# Tuning a minibinder against a DUF1810 domain-containing protein

The target was a DUF1810 domain-containing protein, or possibly one domain of it.

Target sequence: MVSTSDPFDLQRFVDAQDPVYDTVIAELRAGRKRTHWIWFIFPQLRGLGRSPTAQHYGIASREEAVAYLAHDVLGPRLRECTRLVLAIEGRSIGEAFGSPDDLKLRSSMTLFARCADDNADFLAVLDKFYGGEPDPATVSRL

The site spanned helices and loops, including the target's Ala16 and Val20, an aromatic group of His36, Trp39 and Phe40, a stretch from Ser51 to Tyr57, and a loop around Ser99. An 81-residue minibinder faced it mainly through its strands.

Starting binder sequence: MTEEDLKLPAHILGGITVFPIPNLYGVAAKVKKKEEVVKFAKENGIEVEVYKDGDRYNVEAYAKSPKLALKVIEIMKKNMN

In silico complex, binder last:
Amino acid sequence: MVSTSDPFDLQRFVDAQDPVYDTVIAELRAGRKRTHWIWFIFPQLRGLGRSPTAQHYGIASREEAVAYLAHDVLGPRLRECTRLVLAIEGRSIGEAFGSPDDLKLRSSMTLFARCADDNADFLAVLDKFYGGEPDPATVSRL
Amino acid sequence: MTEEDLKLPAHILGGITVFPIPNLYGVAAKVKKKEEVVKFAKENGIEVEVYKDGDRYNVEAYAKSPKLALKVIEIMKKNMN
């Protein structure tokens, strides 16, 4: 149910993250993603993935991405996770995230780099792991 | 894992992620062998996505009932090693 206090139902991300966030952080600190959480930790634009999970946790618009970044819980969590990704050394992002989650991360960092006022960390992940190349499917849809 | 556990928000148990999506029970795991879960999904009308990741497979299944989700979890556990 979407309410006027949460018009994008961002609560769906909080609900998914809360029980697993400590595991996510531990895996990111170890530099190797081992379990499945990409969709609700590093969301991408809706329409890039076709699965029910990709549709449900897809960000529908620039306005939703801006609201996600401004959210008291989700914004800080995204930035914390992004900084942990940026800290990974000694591995390619394909080694750290696996396939296809490495591509989903690129899409997510592209989205938030285009929607955030302070986008330095999202751009830094793109620079470090993707040669500075944004996801063209995300760019074309924004 | 019980049927009641499937009503909770997302959780990870034994390397298997269970997460809510509307009208479905999402289950994801990395498995060594994908054939048994794909066969079970096909036989039971379960939508399944499979992504090769090195010598393993990332499998996402979308069960319509808690009993089917628990069976998927059992099959994934059997095929993780």
């Amino acid at each position: 149910m979407v309410s006027t206090s949460d018009p994008f139902d961002l609560q769906r991300f909080v609900d998914a993250q809360d029980p697993v966030y400590d595991t996510v952080i531990a895996e990111l600190r170890a530099g190797r993603k081992r379990t499945h959480w990409i969709w609700f930790i590093f969301p991408q634009l809706r329409g890039l993935g076709r699965s029910p999970t990709a549709q449900h946790y897809g960000i529908a618009s620039r306005e939703e991405a801006v609201a996600y970044l401004a959210h008291d819980v989700l914004g800080p969590r995204l930035r914390e996770c992004t900084r942990l990704v940026l800290a990974i050394e000694g591995r390619s992002i394909g080694e750290a995230f696996g396939s296809p989650d490495d591509l989903k991360l690129r899409s997510s960092m592209t989205l938030f780099a285009r929607c955030a006022d302070d986008n330095a960390d999202f751009l830094a992940v793109l620079d470090k792991f993707y040669g500075g190349e944004p996801d063209p499917a995300t760019v074309s849809r924004l | 894992m019980t049927e009641e556990d499937l009503k909770l928000p997302a959780h990870i148990l034994g390397g298997i992620t269970v997460f809510p999506i509307p009208n479905l029970y999402g289950v994801a795991a990395k498995v060594k062998k994908k054939e048994e879960v794909v066969k079970f999904a096909k036989e039971n009308g379960i939508e399944v996505e499979v992504y090769k990741d090195g010598d393993r497979y990332n499998v996402e299944a979308y069960a319509k009932s808690p009993k089917l989700a628990l069976k998927v979890i059992e099959i994934m556990k059997k095929n993780m090693n």

All structures and outcomes here were computed, and none was confirmed by experiment. Each candidate was made from the best design so far, called the reference, and compared with it.

## The sheet facing target Trp39 and Thr53

The first candidate combined alanine 28 to glutamine with glutamate 60 to aspartate, and predicted affinity fell sharply. Binder Gln28 reached target Trp39 as well as His36, but the shorter Asp60 nearly lost Trp39. Hydrogen bonds from binder Asp53 to the target's Ser99 backbone and from binder Asn58 to target His36 also disappeared. Either mutation could have been responsible.

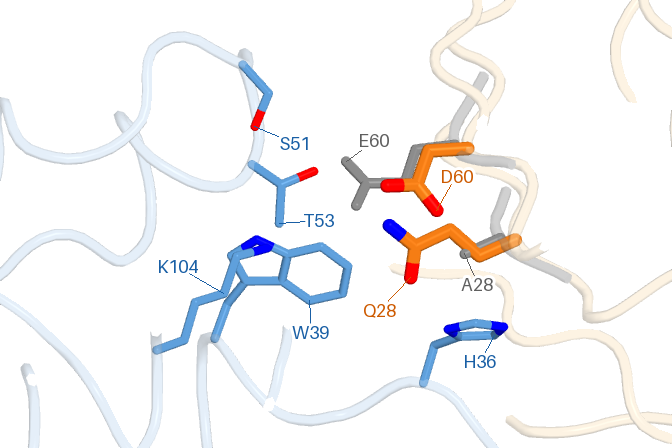
Alanine 28 to glutamine and glutamate 60 to aspartate, with old side chains gray, new ones orange, and target residues, including His36 and Trp39, blue. Each close-up shows one of several predicted models, with close polar atoms joined by dashes; a bond that most other predictions lack is treated as absent in the text.

Proline 22 to leucine with tyrosine 62 to aspartate was disfavored by the calculation. Binder position 22 still lay against target His56. Binder Asp62 kept the hydrogen bond to target Thr53 but lost the ring's packing against Ser51 and Thr53, one possible cost among the pair's effects.

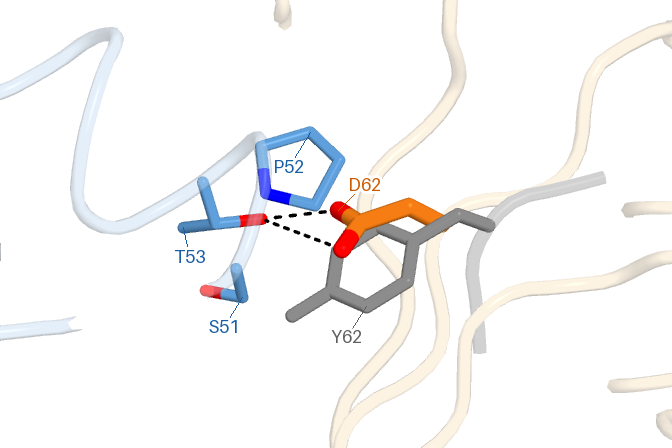
Tyrosine 62 to aspartate beside target Ser51, Pro52 and Thr53.

## Around target Ala16 and His36

Alanine 10 to tyrosine was predicted to be deleterious. This binder loop position had touched only target Ala16, and the ring added Asp15 and a hydrogen bond to Tyr57. However, binder Pro9 left target Pro19, and the backbone of binder Pro20 lost its bond to target Tyr57. The bulky ring may have fitted the loop poorly.

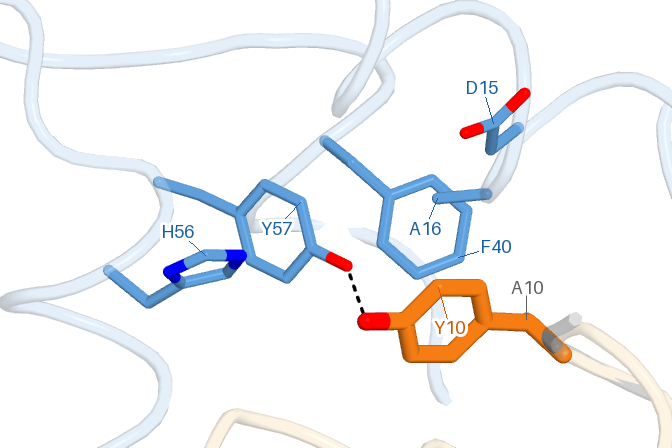
Alanine 10 to tyrosine near target Asp15, Ala16 and Tyr57.

With alanine 10 to isoleucine, predicted affinity held steady. The side chain kept target Ala16 and reached Phe40. The same binder proline contacts were lost as with tyrosine, so the added hydrophobic packing perhaps offset a disturbed loop.

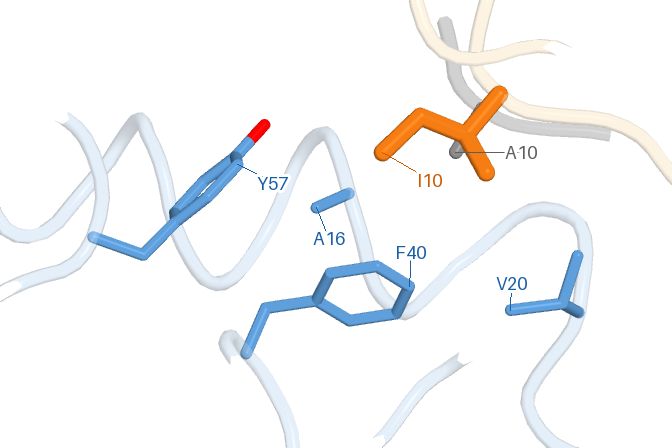
Alanine 10 to isoleucine near target Ala16 and Phe40.

Threonine 17 to serine was predicted to be neutral. Both residues rested against target His36 and hydrogen-bonded to its backbone, suggesting that threonine's extra methyl group contributed little.

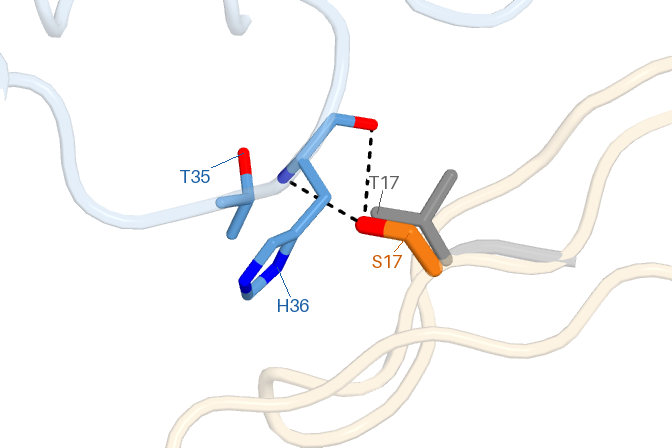
Threonine 17 to serine beside target Thr35 and His36.

The calculation was indifferent to lysine 30 to serine. Neither side chain did more than graze target His36, and the starting design remained the reference.

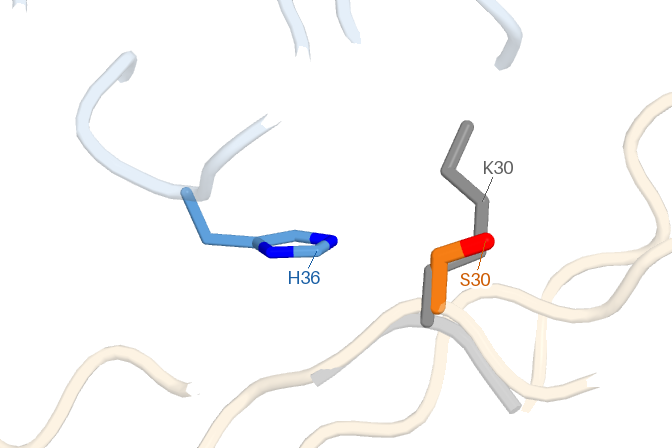
Lysine 30 to serine near target His36.

## Target Thr53, Phe40 and the Ser99 loop

Tyrosine 62 to glutamate increased predicted affinity and became part of the reference. Glutamate kept the packing against target Pro52 and the hydrogen bond to Thr53, while giving up the ring's other contacts. Binder Phe19 gained target Phe40, and binder Glu60 came near target Asp101, a potentially repulsive pairing. Similar shifts had accompanied the disfavored aspartate candidate, so the contacts alone did not explain the gain.

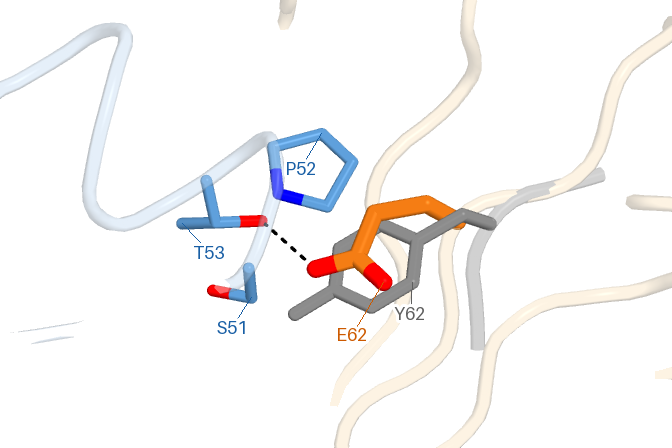
Tyrosine 62 to glutamate beside target Ser51, Pro52 and Thr53.

Phenylalanine 19 to leucine was favored by the calculation and carried forward. Leucine stayed against target Trp39 and Phe40 and exchanged Thr53 for Tyr57, although binder Pro20 lost its backbone bond to that tyrosine. A smaller, branched hydrophobic side chain may have nested among the target's rings more easily than another ring did.

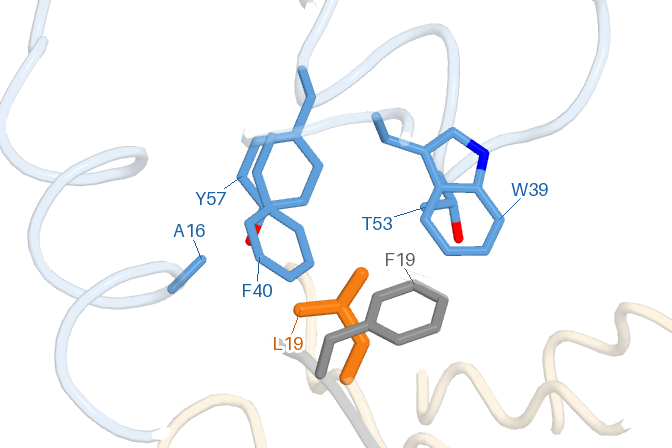
Phenylalanine 19 to leucine among target Trp39, Phe40, Thr53 and Tyr57.

Aspartate 53 to leucine brought a large decrease in predicted affinity. The aspartate had only brushed target Gly98 and Ser99 in the reference. Leucine packed against Gly98, but binder Asn58 lost its hydrogen bond to the target's Ser99 backbone. Exposed backbone generally suits polar partners, and a greasy neighbor plausibly disrupted that arrangement.

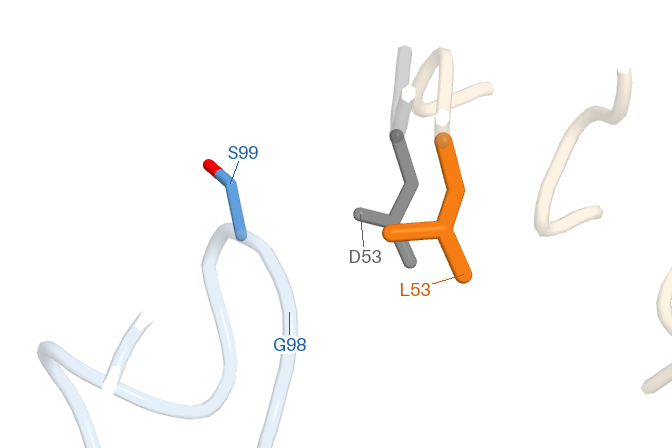
Aspartate 53 to leucine beside target Gly98 and Ser99.

## Target Val20 and the stretch from Ser51 to Tyr57

Histidine 11 to isoleucine came with glycine 26 to alanine, and predicted affinity rose, so both entered the reference. Binder position 11 made only glancing contact with target Val20 either way. The new methyl group of binder Ala26 met target Thr53, where glycine had made no lasting contact. Binder Pro9 also gained target Asp15, while binder Ile12 and Leu19 lost target Thr23 and Tyr57, respectively. Filling a small gap could have helped, but neither mutation was tested alone.

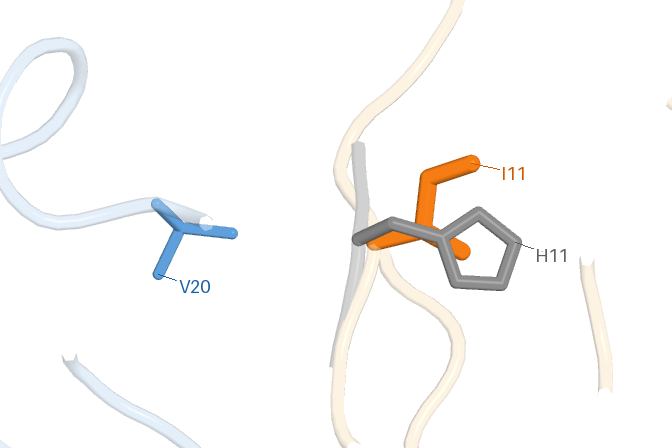
Histidine 11 to isoleucine near target Val20.

Lysine 52 to asparagine with glutamate 62 to serine left predicted affinity about level. Binder position 52 stayed at the fringe of target Ser99. Binder Ser62 kept target Pro52 but lost the hydrogen bond to Thr53, which also parted from binder Ala26. New hydrogen bonds from binder Glu49 and Glu60 to target Ser51 may have compensated.

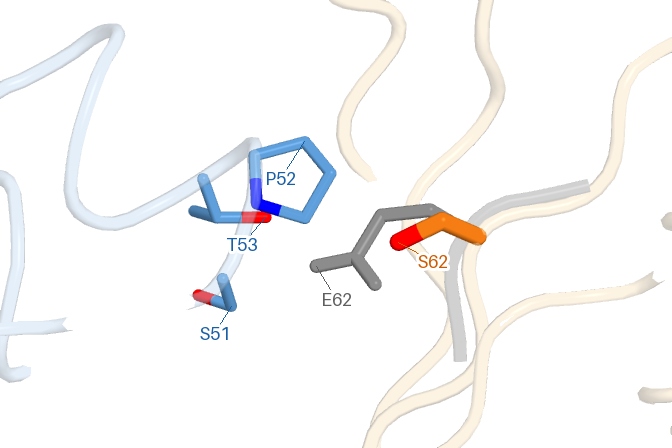
Glutamate 62 to serine beside target Ser51, Pro52 and Thr53.

Isoleucine 21 to tyrosine was strongly disfavored by the calculation. Isoleucine had nestled against target Pro52, Thr53, His56 and Tyr57, whereas tyrosine merely skimmed Asp15 and Tyr57. Binder Ala26, Glu47 and Asp53 lost packing too. The long, rigid ring probably could not occupy the space that isoleucine had filled.

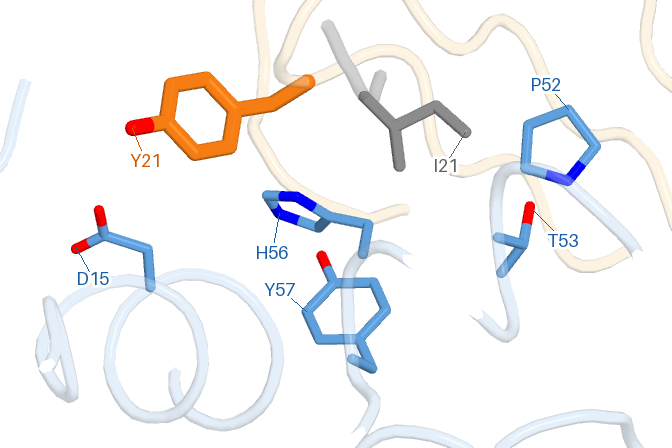
Isoleucine 21 to tyrosine near target Pro52, Thr53, His56 and Tyr57.

Glutamate 62 to tyrosine, a return to the starting residue, was predicted to be neutral, and glutamate stayed. The tyrosine covered target Ser51, Pro52 and Thr53 and hydrogen-bonded to Ser51 and Thr53, while binder Ala26 lost its contact. Glutamate's earlier advantage thus seemed to depend on the surrounding sequence.

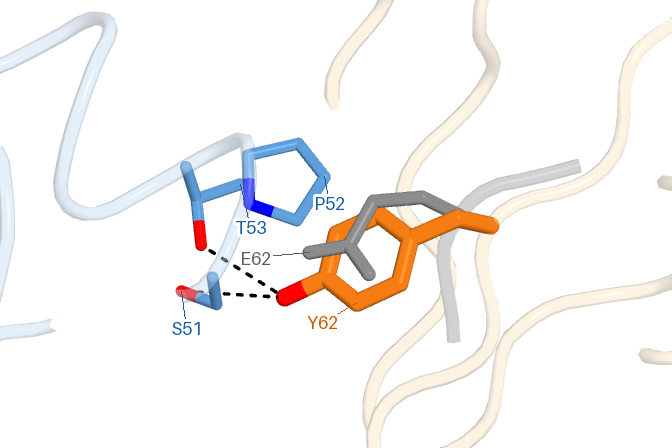
Glutamate 62 to tyrosine beside target Ser51, Pro52 and Thr53.

## The rim near target His36 and Pro19

When lysine 30 to leucine was paired with glutamate 49 to isoleucine, predicted affinity fell steeply. Both positions remained marginal, near target His36 and Ser51 respectively, yet binder Pro22 lost target His56 and binder Glu47 lost target Pro52. Replacing charged rim residues with hydrophobic ones may have shifted the binder, though the local contacts offered little explanation.

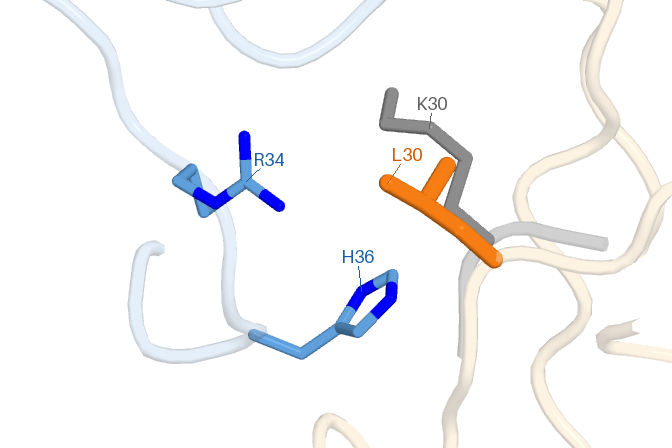
Lysine 30 to leucine near target Arg34 and His36.

Alanine 10 to isoleucine, tried again on the updated reference, decreased predicted affinity. This time the side chain left target Ala16 for Pro19, Val20 and Phe40. Binder Pro9 lost target Asp15, and binder Leu19 traded target Trp39 for Tyr57. Bulk that had been tolerated earlier now appeared to unsettle the packing around binder Leu19.

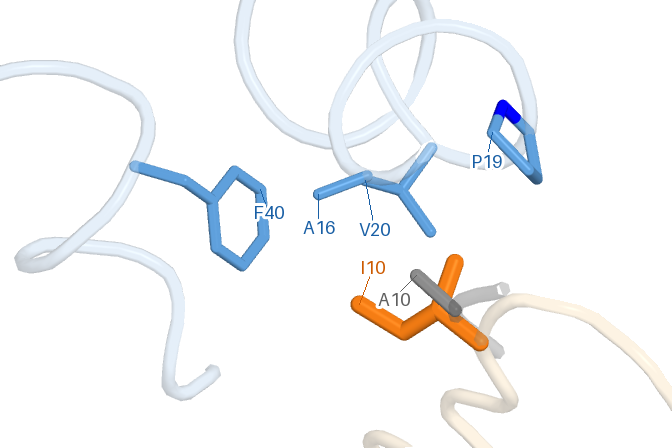
Alanine 10 to isoleucine among target Ala16, Pro19, Val20 and Phe40.

## Polar side chains facing target Pro52 and His36

Glutamate 62 to serine alone was neither favored nor disfavored by the calculation. As before, the hydrogen bond to target Thr53 gave way to bonds from binder Glu49 and Glu60 to target Ser51. This polar patch apparently accepted more than one bonding pattern.

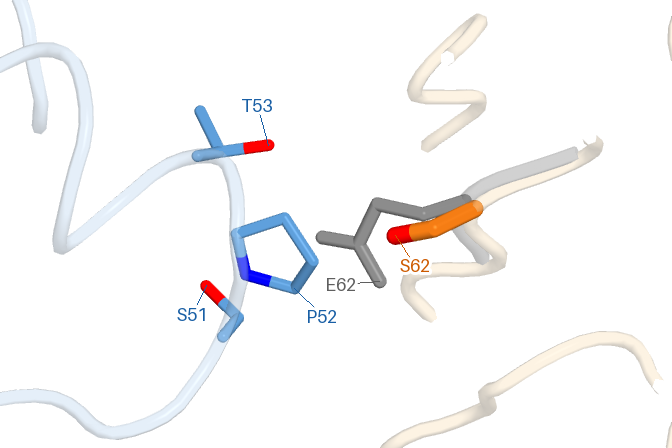
Glutamate 62 to serine near target Ser51, Pro52 and Thr53.

Threonine 17 to tyrosine with glutamate 62 to aspartate was predicted to be severely deleterious. The old residues had hydrogen-bonded to target His36 and Thr53, but the new complex could not be modelled reliably, leaving no contacts to compare. Crowding near target His36 was one possibility, although the two mutations could not be separated.

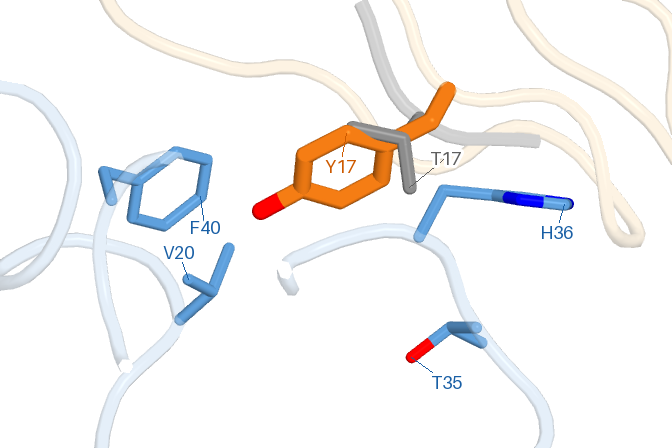
Threonine 17 to tyrosine with target Val20, Thr35, His36 and Phe40.

Glutamate 47 to lysine left predicted affinity essentially unchanged and was not retained. Both side chains leaned on target Pro52, suggesting that this contact used their aliphatic stems and depended little on charge.

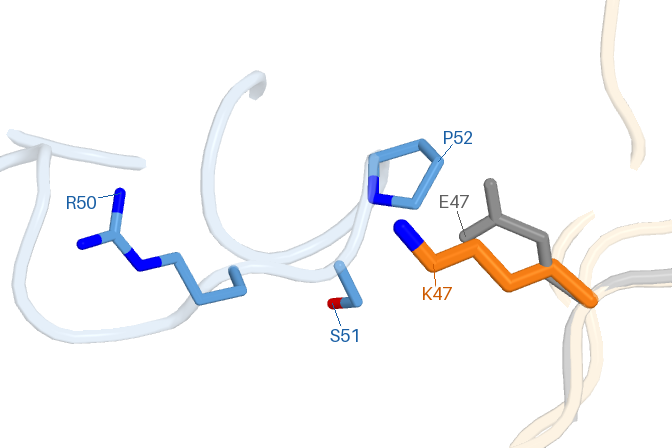
Glutamate 47 to lysine near target Arg50, Ser51 and Pro52.

## The whole interface

The best design carried tyrosine 62 to glutamate, phenylalanine 19 to leucine, histidine 11 to isoleucine and glycine 26 to alanine. Its predicted affinity was far above that of the starting binder, and its interface was modelled with confidence.

Final binder sequence: MTEEDLKLPAIILGGITVLPIPNLYAVAAKVKKKEEVVKFAKENGIEVEVYKDGDRYNVEAEAKSPKLALKVIEIMKKNMN

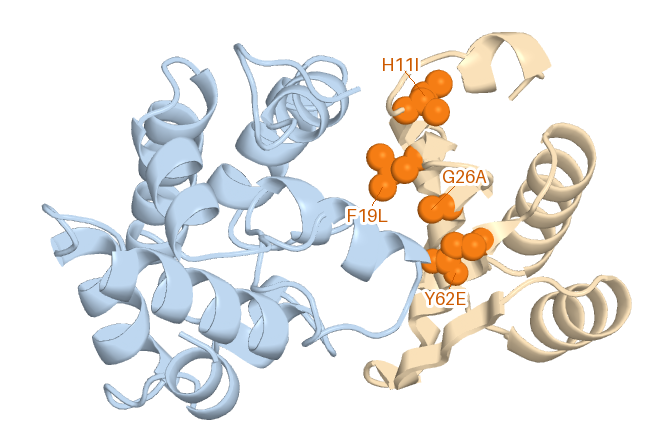
The final complex, with the target pale blue, the binder pale orange, and side chains that differ from the start as orange spheres.

The predictions favored a center of medium-sized aliphatic side chains: binder Leu19 against target Trp39 and Phe40, and binder Ile21 against target Pro52, Thr53, His56 and Tyr57. Binder Ile11 and Ala26 were favored as a pair. Around that center, the preferred designs kept alanine at binder positions 10 and 28, threonine or serine at 17 for the target's His36 backbone, and binder Glu60 against target Trp39. Binder Asn58, never itself mutated, bridged target His36 and Ser99 with hydrogen bonds. In the final background, binder position 62 accepted glutamate, serine or tyrosine, and position 47 accepted either charge.

The calculations argued against tyrosine at binder position 21, leucine at 53 and added bulk at 10. With less certainty about the individual culprits, they also disfavored enlarging 28 while shortening 60, making both 30 and 49 hydrophobic, and pairing aspartate at 62 with leucine at 22 or tyrosine at 17. Overall, the predictions favored compact hydrophobic packing at the center, with polar side chains kept along the target's Ser51 and Ser99 loops.